# Side-chain changes in a minibinder against a Cryptosporidium protein

A tryptophan on a helix of the target stands out at this site, its broad indole ring surrounded by the helices of a 66-residue minibinder. The target is an apicomplexan-conserved protein from Cryptosporidium.

Target sequence: MFRSHKLLNAPNKKKRIEGLLGGEKTLIIVDWDDTLLPTTCLSWNKQLDLKNTNFGRIVADFLKKATELGQVVIITNAEPRWVYETSELYLPEILCFLRVIPICSARQFARTGPNDLKYWKYRAFNCVIQQFSNSFQGAANIISIGDSQWDRDAVFNVFENNKNIKITPKAVKFLGSPSFEALGEEILILTSKLEEIVMIDGANIYEMEKW

Starting binder sequence: SLRDMSADDLLEFAGEYKDAAFDLGISLDEFQARTAAEVGVSLEEAHEIFNEANERDSPDVRLRPV

This is the structural model for those sequences.
């Protein structure tokens, strides 16, 4: 019991970062489809009922941990309605988090022309990260979590193209099309490691892999 | 046929449907129906095949620094 209370009252890591030279603030960017919701699996498996599993609690625990460590934003190629509708259907446990977590649809950054889709995430990341960085004095610690190379590449591309902003880019790459059990394990593992990744001094990349 | 594909190949193929649907601006349900028809199976058959692939997919994963 005492150790649980001590852990709940552990020093605020952000406060240590904000020491004598100003602060660092953490932004955690999370994809939706095949990152928090097993979309590929669900789209082909009409009989799968996540509500009769522990999956919703696994996602809720991750979002709780992430919001304790920094500001969370969902950046998705889907429309925000898709996130709310699929949460109502499959993940009612996280609806309370979705009321306060901003959802940015990368679709709003679409341009005309062929093969534009691969740039949506970069433009969305660039916009959100610049807004975040401009809201305070200090370094921006940015963790991108997603199942595609676009999520990983976007945070590093924003870093490379904005040398005037103090950004520490970090990425966690999930498997591309996991089953719901594999995705649940990815989220559990990330929840256990997230604080460590946040606290790393410097850019880093972590990737999920089958073993 | 789709039934001869490995679980990983089927799941990768299904992930491409999701990405293509976002590019085309149509619902995932509509794209799934078109794709099942294109590969010559009913939508219900496609769901059975992909459900079997998901059931075979191992949950053994690890997080590795790169």
């Amino acid at each position: 019991m005492f150790r649980s209370h001590k852990l709940l009252n552990a020093p605020n890591k952000k406060k240590r970062i904000e020491g004598l030279l100003g602060g660092e603030k953490t932004l955690i960017i999370v994809d939706w489809d095949d990152t928090l919701l097993p979309t590929t699996c669900l789209s082909w498996n009409k009989q799968l009922d996540l509500k009769n599993t522990n999956f919703g609690r696994i996602v809720a625990d991750f979002l709780k941990k992430a919001t304790e460590l920094g500001q969370v934003v969902i950046i998705t190629n889907a429309e925000p309605r898709w996130v709310y509708e699929t949460s109502e259907l499959y993940l009612p446990e996280i609806l309370c988090f979705l009321r306060v977590i901003p959802i940015c649809s990368a679709r709003q950054f679409a341009r005309t022309g062929p093969n534009d889709l691969k740039y949506w995430k970069y433009r969305a990341f660039n916009c959100v990260i610049q807004q975040f960085s401009n809201s305070f004095q200090g370094a921006a610690n940015i963790i991108s979590i997603g199942d595609s190379q676009w999520d990983r590449d976007a945070v590093f591309n924003v870093f490379e193209n904005n040398k005037n902003i103090k950004i520490t880019p970090k990425a966690v790459k999930f498997l591309g099309s996991p089953s719901f059990e594999a995705l649940g394990e990815e989220i559990l593992i990330l929840t256990s490691k997230l604080e460590e990744i946040v606290m790393i001094d410097g850019a880093n990349i972590y990737e999920m892999e089958k073993w | 046929s789709l039934r001869d594909m490995s679980a990983d190949d089927l799941l990768e193929f299904a992930g491409e449907y999701k990405d293509a649907a976002f590019d085309l601006g149509i619902s995932l349900d509509e794209f799934q129906a078109r794709t099942a028809a294109e590969v010559g199976v009913s939508l219900e058959e496609a769901h059975e095949i992909f459900n079997e692939a998901n059931e075979r997919d191992s949950p053994d994963v690890r997080l590795r620094p790169v």

That tryptophan, Trp44, initially touches binder Ala14, Gln32, Ala46, His47 and Phe50. Elsewhere, the binder's C-terminal strand pairs with the target backbone from Ile205 to Trp211. All structures and outcomes are computed rather than measured, with each effect judged by comparing predicted interfaces. Each design is made from the best one so far, called the parent sequence, and compared with it.

## 1. D8L

Binder Asp8, in the first helix, forms a salt bridge with target Lys210. With leucine in its place, predicted binding is essentially unchanged, and the parent sequence stays. Leu8 only grazes the lysine, which suggests that this charge pair contributes little.

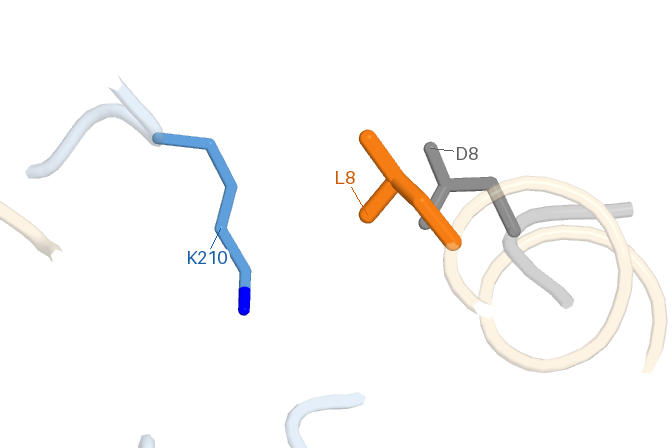
D8L beside target Lys210, with the old side chain in gray, the new one in orange and the target in blue. Here and below, any dashes link polar atoms that lie close in one sampled model; some don't hold up in repeat predictions, and the text doesn't count them.

## 2. D60F

Binder Asp60, in the loop before the strand, shares a backbone hydrogen bond with target Trp211. The phenylalanine design scores about level with the parent sequence and is set aside. Phe60 keeps the bond, which needs no particular side chain, and rests against Trp211 to no apparent benefit.

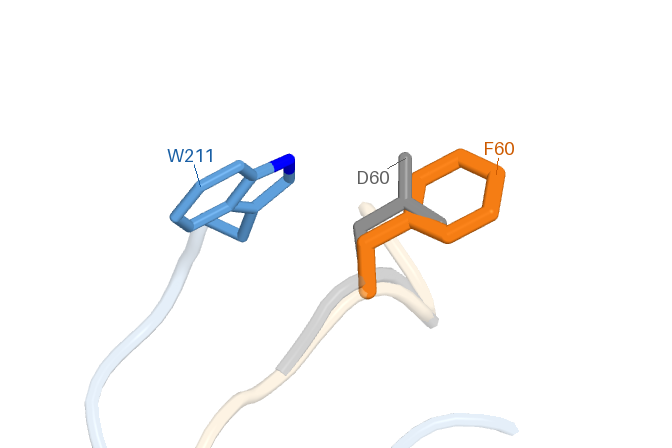
D60F beside target Trp211.

## 3. D23G

This change removes the side chain of binder Asp23, which lies against target Leu117 from the first helix. Predicted binding is improved, and D23G enters the parent sequence.

Gly23 makes only glancing contact with target Asn77, Ala78 and Arg107, but its neighbours shift. Binder Lys18 trades packing on target Thr39 for Asp34, binder Phe22 meets Thr39, and binder Asp19 approaches the like-charged target Asp31. The gain may come from this reseating of the helix more than from anything the glycine touches.

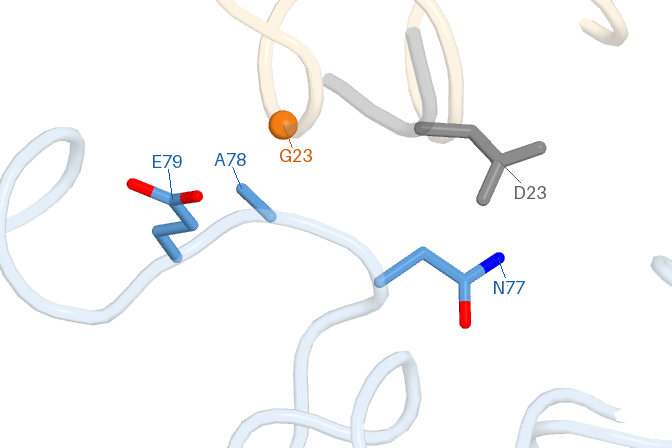
D23G near target Asn77, Ala78 and Glu79, with the old binder superimposed on the new pose.

## 4. D19N

Binder Asp19, in the first helix, now sits close to the negative charge of target Asp31. Swapping it for neutral asparagine gives a predicted loss, so the aspartate stays. Asn19 contacts target Asn77 and Trp150 and hydrogen bonds to Ser148. These contacts look favorable and leave the loss unexplained.

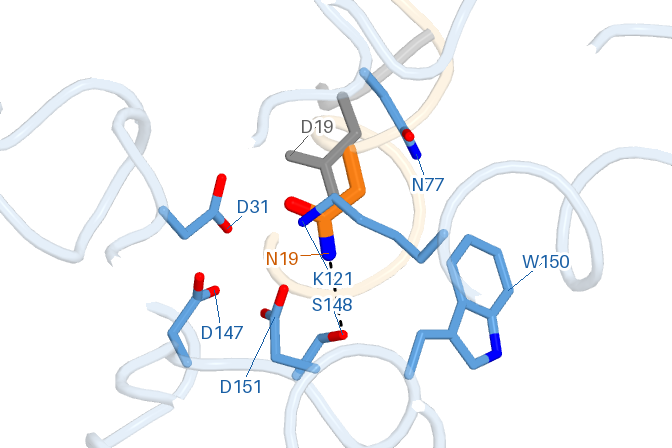
D19N among target Asp31, Asn77, Ser148 and Trp150.

## 5. V61K

Binder Val61 begins the strand, lying against target Glu185, Glu186 and Lys210. With lysine here, the design scores far below the parent sequence and is dropped. The binder cannot be placed reliably, so its new contacts are unknown. Although the glutamates might seem to invite a positive charge, the position probably suits a compact, β-branched residue that favors a strand and fits near target Leu175 and Ile189.

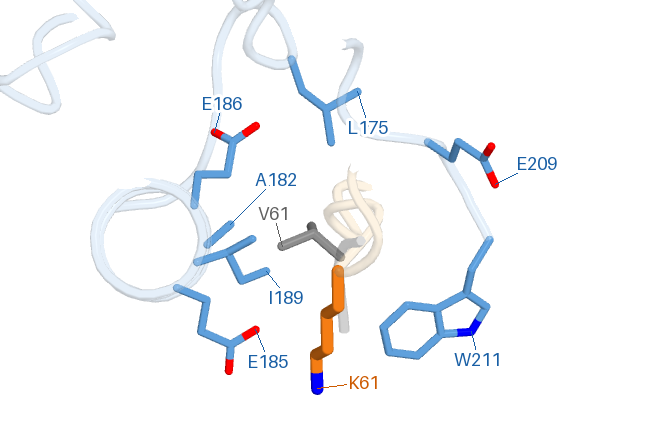
V61K with target Leu175, Glu185, Glu186 and Ile189.

## 6. F22V

From the first helix, the ring of binder Phe22 reaches target Thr39 and Trp82. The modelled interaction gets weaker with valine, and phenylalanine is retained. Val22 touches target Asp33 and Ala78 and makes a backbone hydrogen bond to Arg107, while binder Phe31 loses contact with target Ser43. Valine is probably too short to replace the aromatic packing against Trp82.

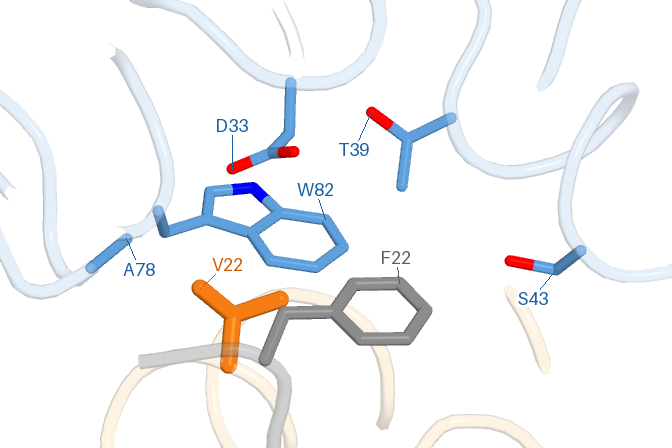
F22V amid target Asp33, Thr39, Ser43, Ala78 and Trp82.

## 7. L63A

Binder Leu63, midway along the strand, nestles among target Ile189, Lys193, Tyr206, Glu207 and Met208. Trimming it to alanine brings a large predicted loss, and the parent sequence stands. No dependable binding arrangement emerges. Leucine likely fills a mostly nonpolar pocket between the target's helix and strand, which a methyl group would leave largely empty.

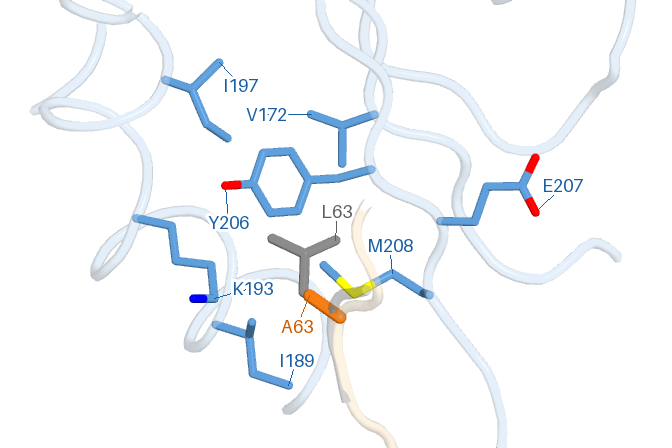
L63A with target Ile189, Lys193, Tyr206 and Met208.

## 8. L63G

Glycine removes the whole side chain of binder Leu63, which otherwise lies between target Ile189, Tyr206 and Met208. Predicted binding is sharply reduced, and the change is discarded. The binder's position is again uncertain. Besides vacating the pocket, glycine may loosen the strand that pairs with the target backbone.

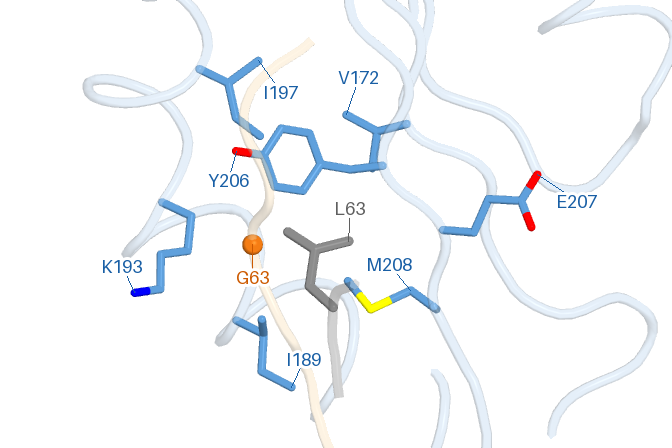
L63G overlaid on the parent sequence's pose, near target Ile189, Tyr206 and Met208.

## 9. L28F

Binder Leu28, in the second helix, touches target Ser43 and Lys46. Enlarging it to phenylalanine leaves the modelled interaction about as strong as before, so leucine remains. The ring keeps those partners and adds target Leu42 and Trp82, while binder Leu11 loses its backbone hydrogen bond to target Ser177. These effects may offset each other.

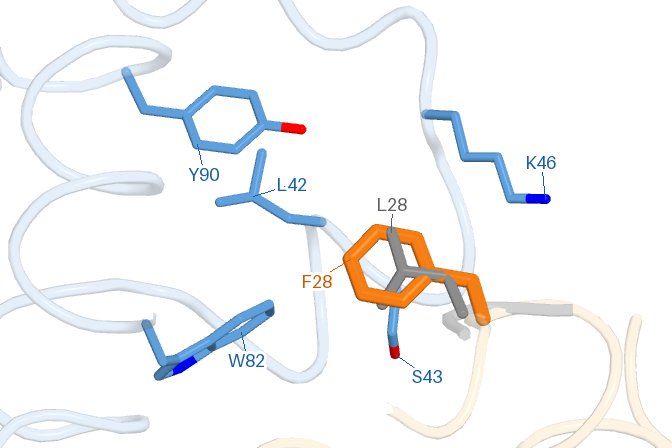
L28F beside target Leu42, Ser43, Lys46 and Trp82.

## 10. Q32L

Binder Gln32, also in the second helix, hydrogen bonds to the backbone of target Ser43 and leans on Ser43 and Trp44. The leucine design scores below the parent sequence and is not kept. Its placement is too uncertain for contacts to be read. Leucine has similar bulk but no amide, so the missing hydrogen bond is a plausible cause.

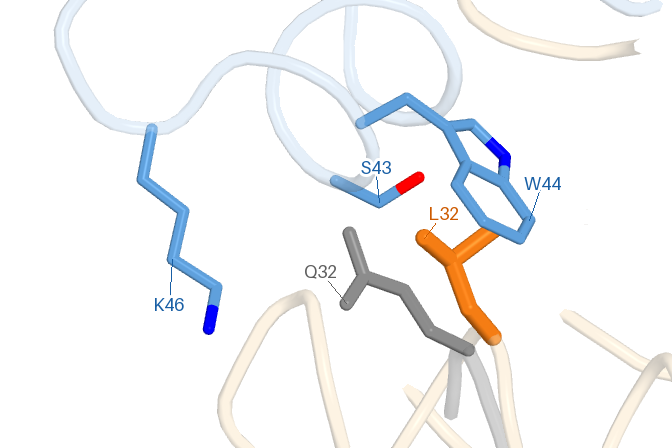
Q32L superimposed on the parent sequence's pose, with target Ser43, Trp44 and Lys46.

## 11. P65K

Near the end of the strand, binder Pro65 rests on target Tyr206. Lysine produces no clear predicted gain or loss, and proline stays. Lys65 still contacts the tyrosine, and binder Lys18 gains a hydrogen bond to the backbone of target Gly176. The lysine's methylene groups may substitute adequately for the proline ring.

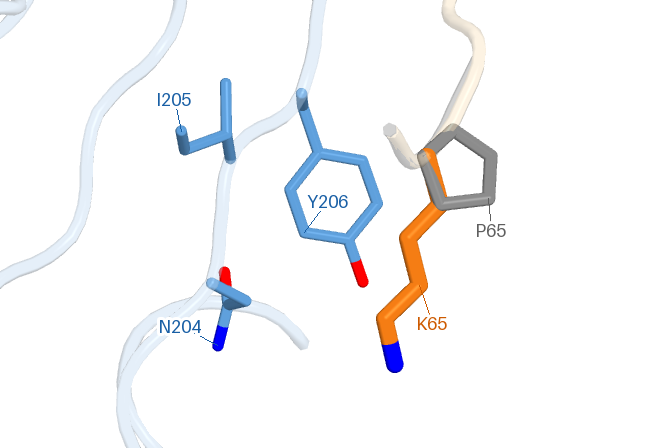
P65K alongside target Asn204, Ile205 and Tyr206.

## 12. L63S

Serine puts a small polar group where binder Leu63 meets target Ile189, Tyr206, Met208 and their neighbours. Predicted binding is reduced, and leucine is retained. The prediction settles on no trustworthy pose. The loss is milder than with alanine or glycine, for no evident reason, but all three results fit a need for nonpolar bulk.

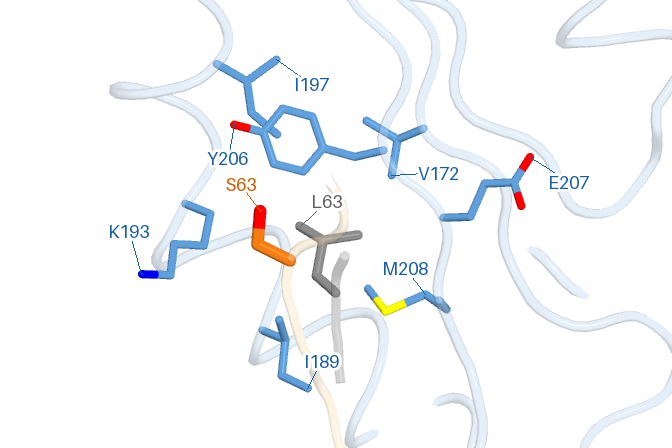
L63S placed on the parent sequence's pose, among target Ile189, Lys193, Tyr206 and Met208.

## 13. G23E/N51R/N54F

Binder Gly23 only skims target Asn77, Ala78 and Arg107. In the binder's third helix, Asn51 has no consistent partner, and Asn54 brushes target Cys41 and Ser179. Changing them to glutamate, arginine and phenylalanine, respectively, yields a large predicted gain, and this design becomes the parent sequence.

Glu23 contacts target Leu117 and Trp120, Arg51 reaches target Asn45, and Phe54 spreads across target Thr40, Cys41, Trp44, Pro178 and Ser179. Backbone hydrogen bonds appear from binder Ala14 to target Trp44 and from binder Phe22 to target Arg107. Meanwhile, binder Lys18, Asp19 and Phe22 draw away from target Asp33, Asp31 and Thr39, respectively.

Burying the Phe54 ring on a scarcely covered patch is an appealing explanation, but no single change can be credited. Because position 23 is acidic again, the earlier gain from D23G may not have been a matter of charge.

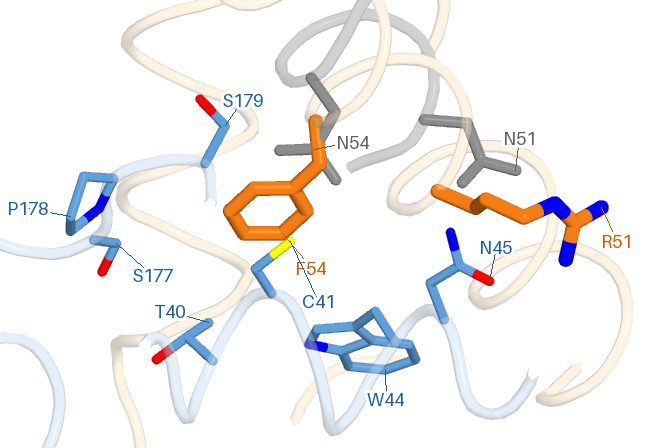
N51R/N54F with target Thr40, Cys41, Trp44, Asn45, Pro178 and Ser179.

## 14. L11Y

Binder Leu11, in the first helix, makes a backbone hydrogen bond to target Ser177. Tyrosine makes the modelled interaction weaker and is not carried forward. Tyr11 loses the bond and hardly meets the serine. The larger ring may nudge the helix away, which is one way a side chain can disturb a backbone contact.

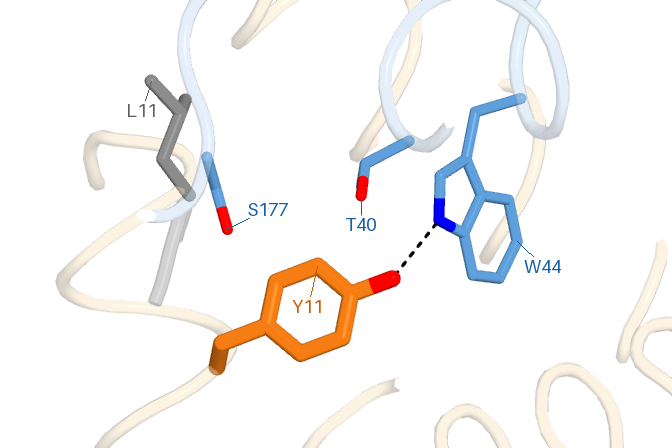
L11Y near target Thr40, Trp44 and Ser177, with the old binder overlaid on the new pose.

## 15. L11M/F54A/L63I

These changes involve binder Leu11, bonded to target Ser177; binder Phe54, covering the patch around target Cys41 and Pro178; and binder Leu63, in the pocket beside target Met208. Together they score below the parent sequence, and none is kept.

Met11 preserves the backbone hydrogen bond, while Ala54 barely reaches target Cys41 and Ser179. Ile63 holds target Ile189, Tyr206 and Met208 but loses Lys193 and Glu207. Binder Val61 shifts from target Glu185 toward Leu175, Ala182 and Ile189. Thinner packing at position 54, position 63 or both could explain the loss, though an effect of Met11 cannot be excluded.

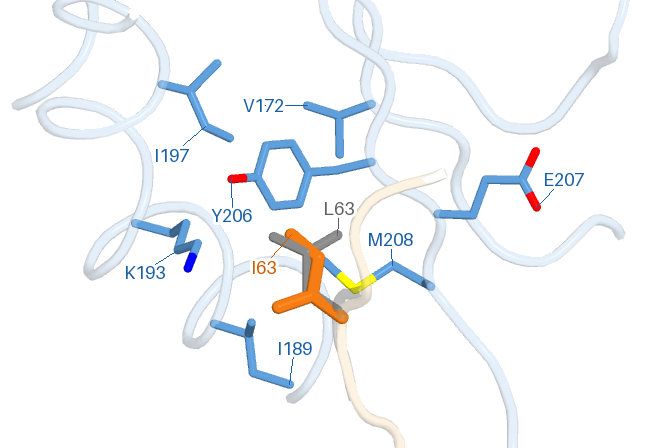
L63I among target Ile189, Lys193, Tyr206, Glu207 and Met208.

## 16. Y17I

Binder Tyr17, in the first helix, has no lasting contact with the target. The isoleucine design scores above the parent sequence and replaces it. Ile17 touches target Trp44 only lightly. Binder Ala14 loses its hydrogen bond to Trp44, binder Phe54 comes off that residue, and binder Lys18 loses its salt bridge to target Asp147. The contacts do not account for the gain, though better packing among the binder's own helices is one possibility.

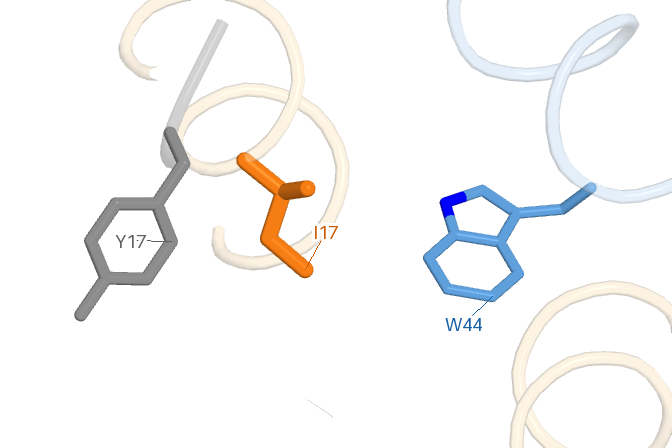
Y17I beside target Trp44.

## The resulting binder

The best overall is design 16, which scores far above the start and differs from it by Y17I/D23E/N51R/N54F. Its interface is predicted with confidence.

Final binder sequence: SLRDMSADDLLEFAGEIKDAAFELGISLDEFQARTAAEVGVSLEEAHEIFREAFERDSPDVRLRPV

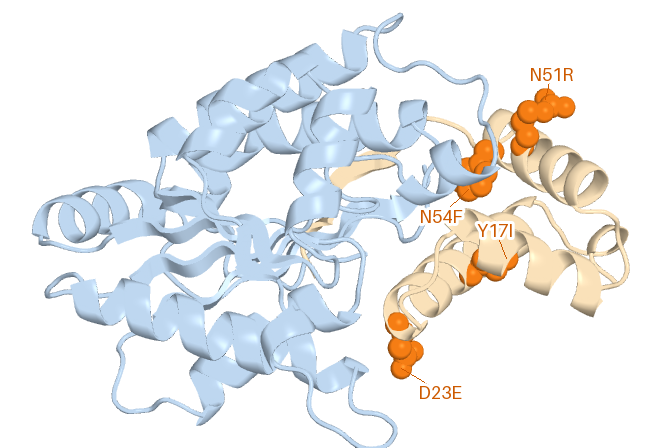
The final complex, with the target in pale blue, the binder in pale orange and the side chains that differ from the start as orange spheres.

## What this target wants

The predictions favor a binder that pairs its backbone with target Ile205, Glu207, Glu209 and Trp211. Along that stretch, they favor compact valine at binder position 61 and leucine at 63, filling the pocket by target Ile189, Tyr206 and Met208. Lysine at 61 and alanine or glycine at 63 bring the largest predicted losses, and serine at 63 is also unfavorable.

Around target Trp44, the best model places binder Ala46, His47 and Phe50, which are not varied here, and Gln32, whose hydrogen-bonding amide is preferred to leucine. Aromatic Phe54 covers the adjoining patch and is favored as a set with Glu23 and Arg51.

In the binder's first helix, Lys18 pairs with target Asp34 and the Phe22 ring reaches target Trp82. The predictions prefer isoleucine to tyrosine at 17, and argue against tyrosine at 11, asparagine at 19 and valine at 22. Binder positions 8, 28, 60 and 65 each tolerate the one substitution tried, but extra aromatic contact at 28 or 60 brings no predicted gain.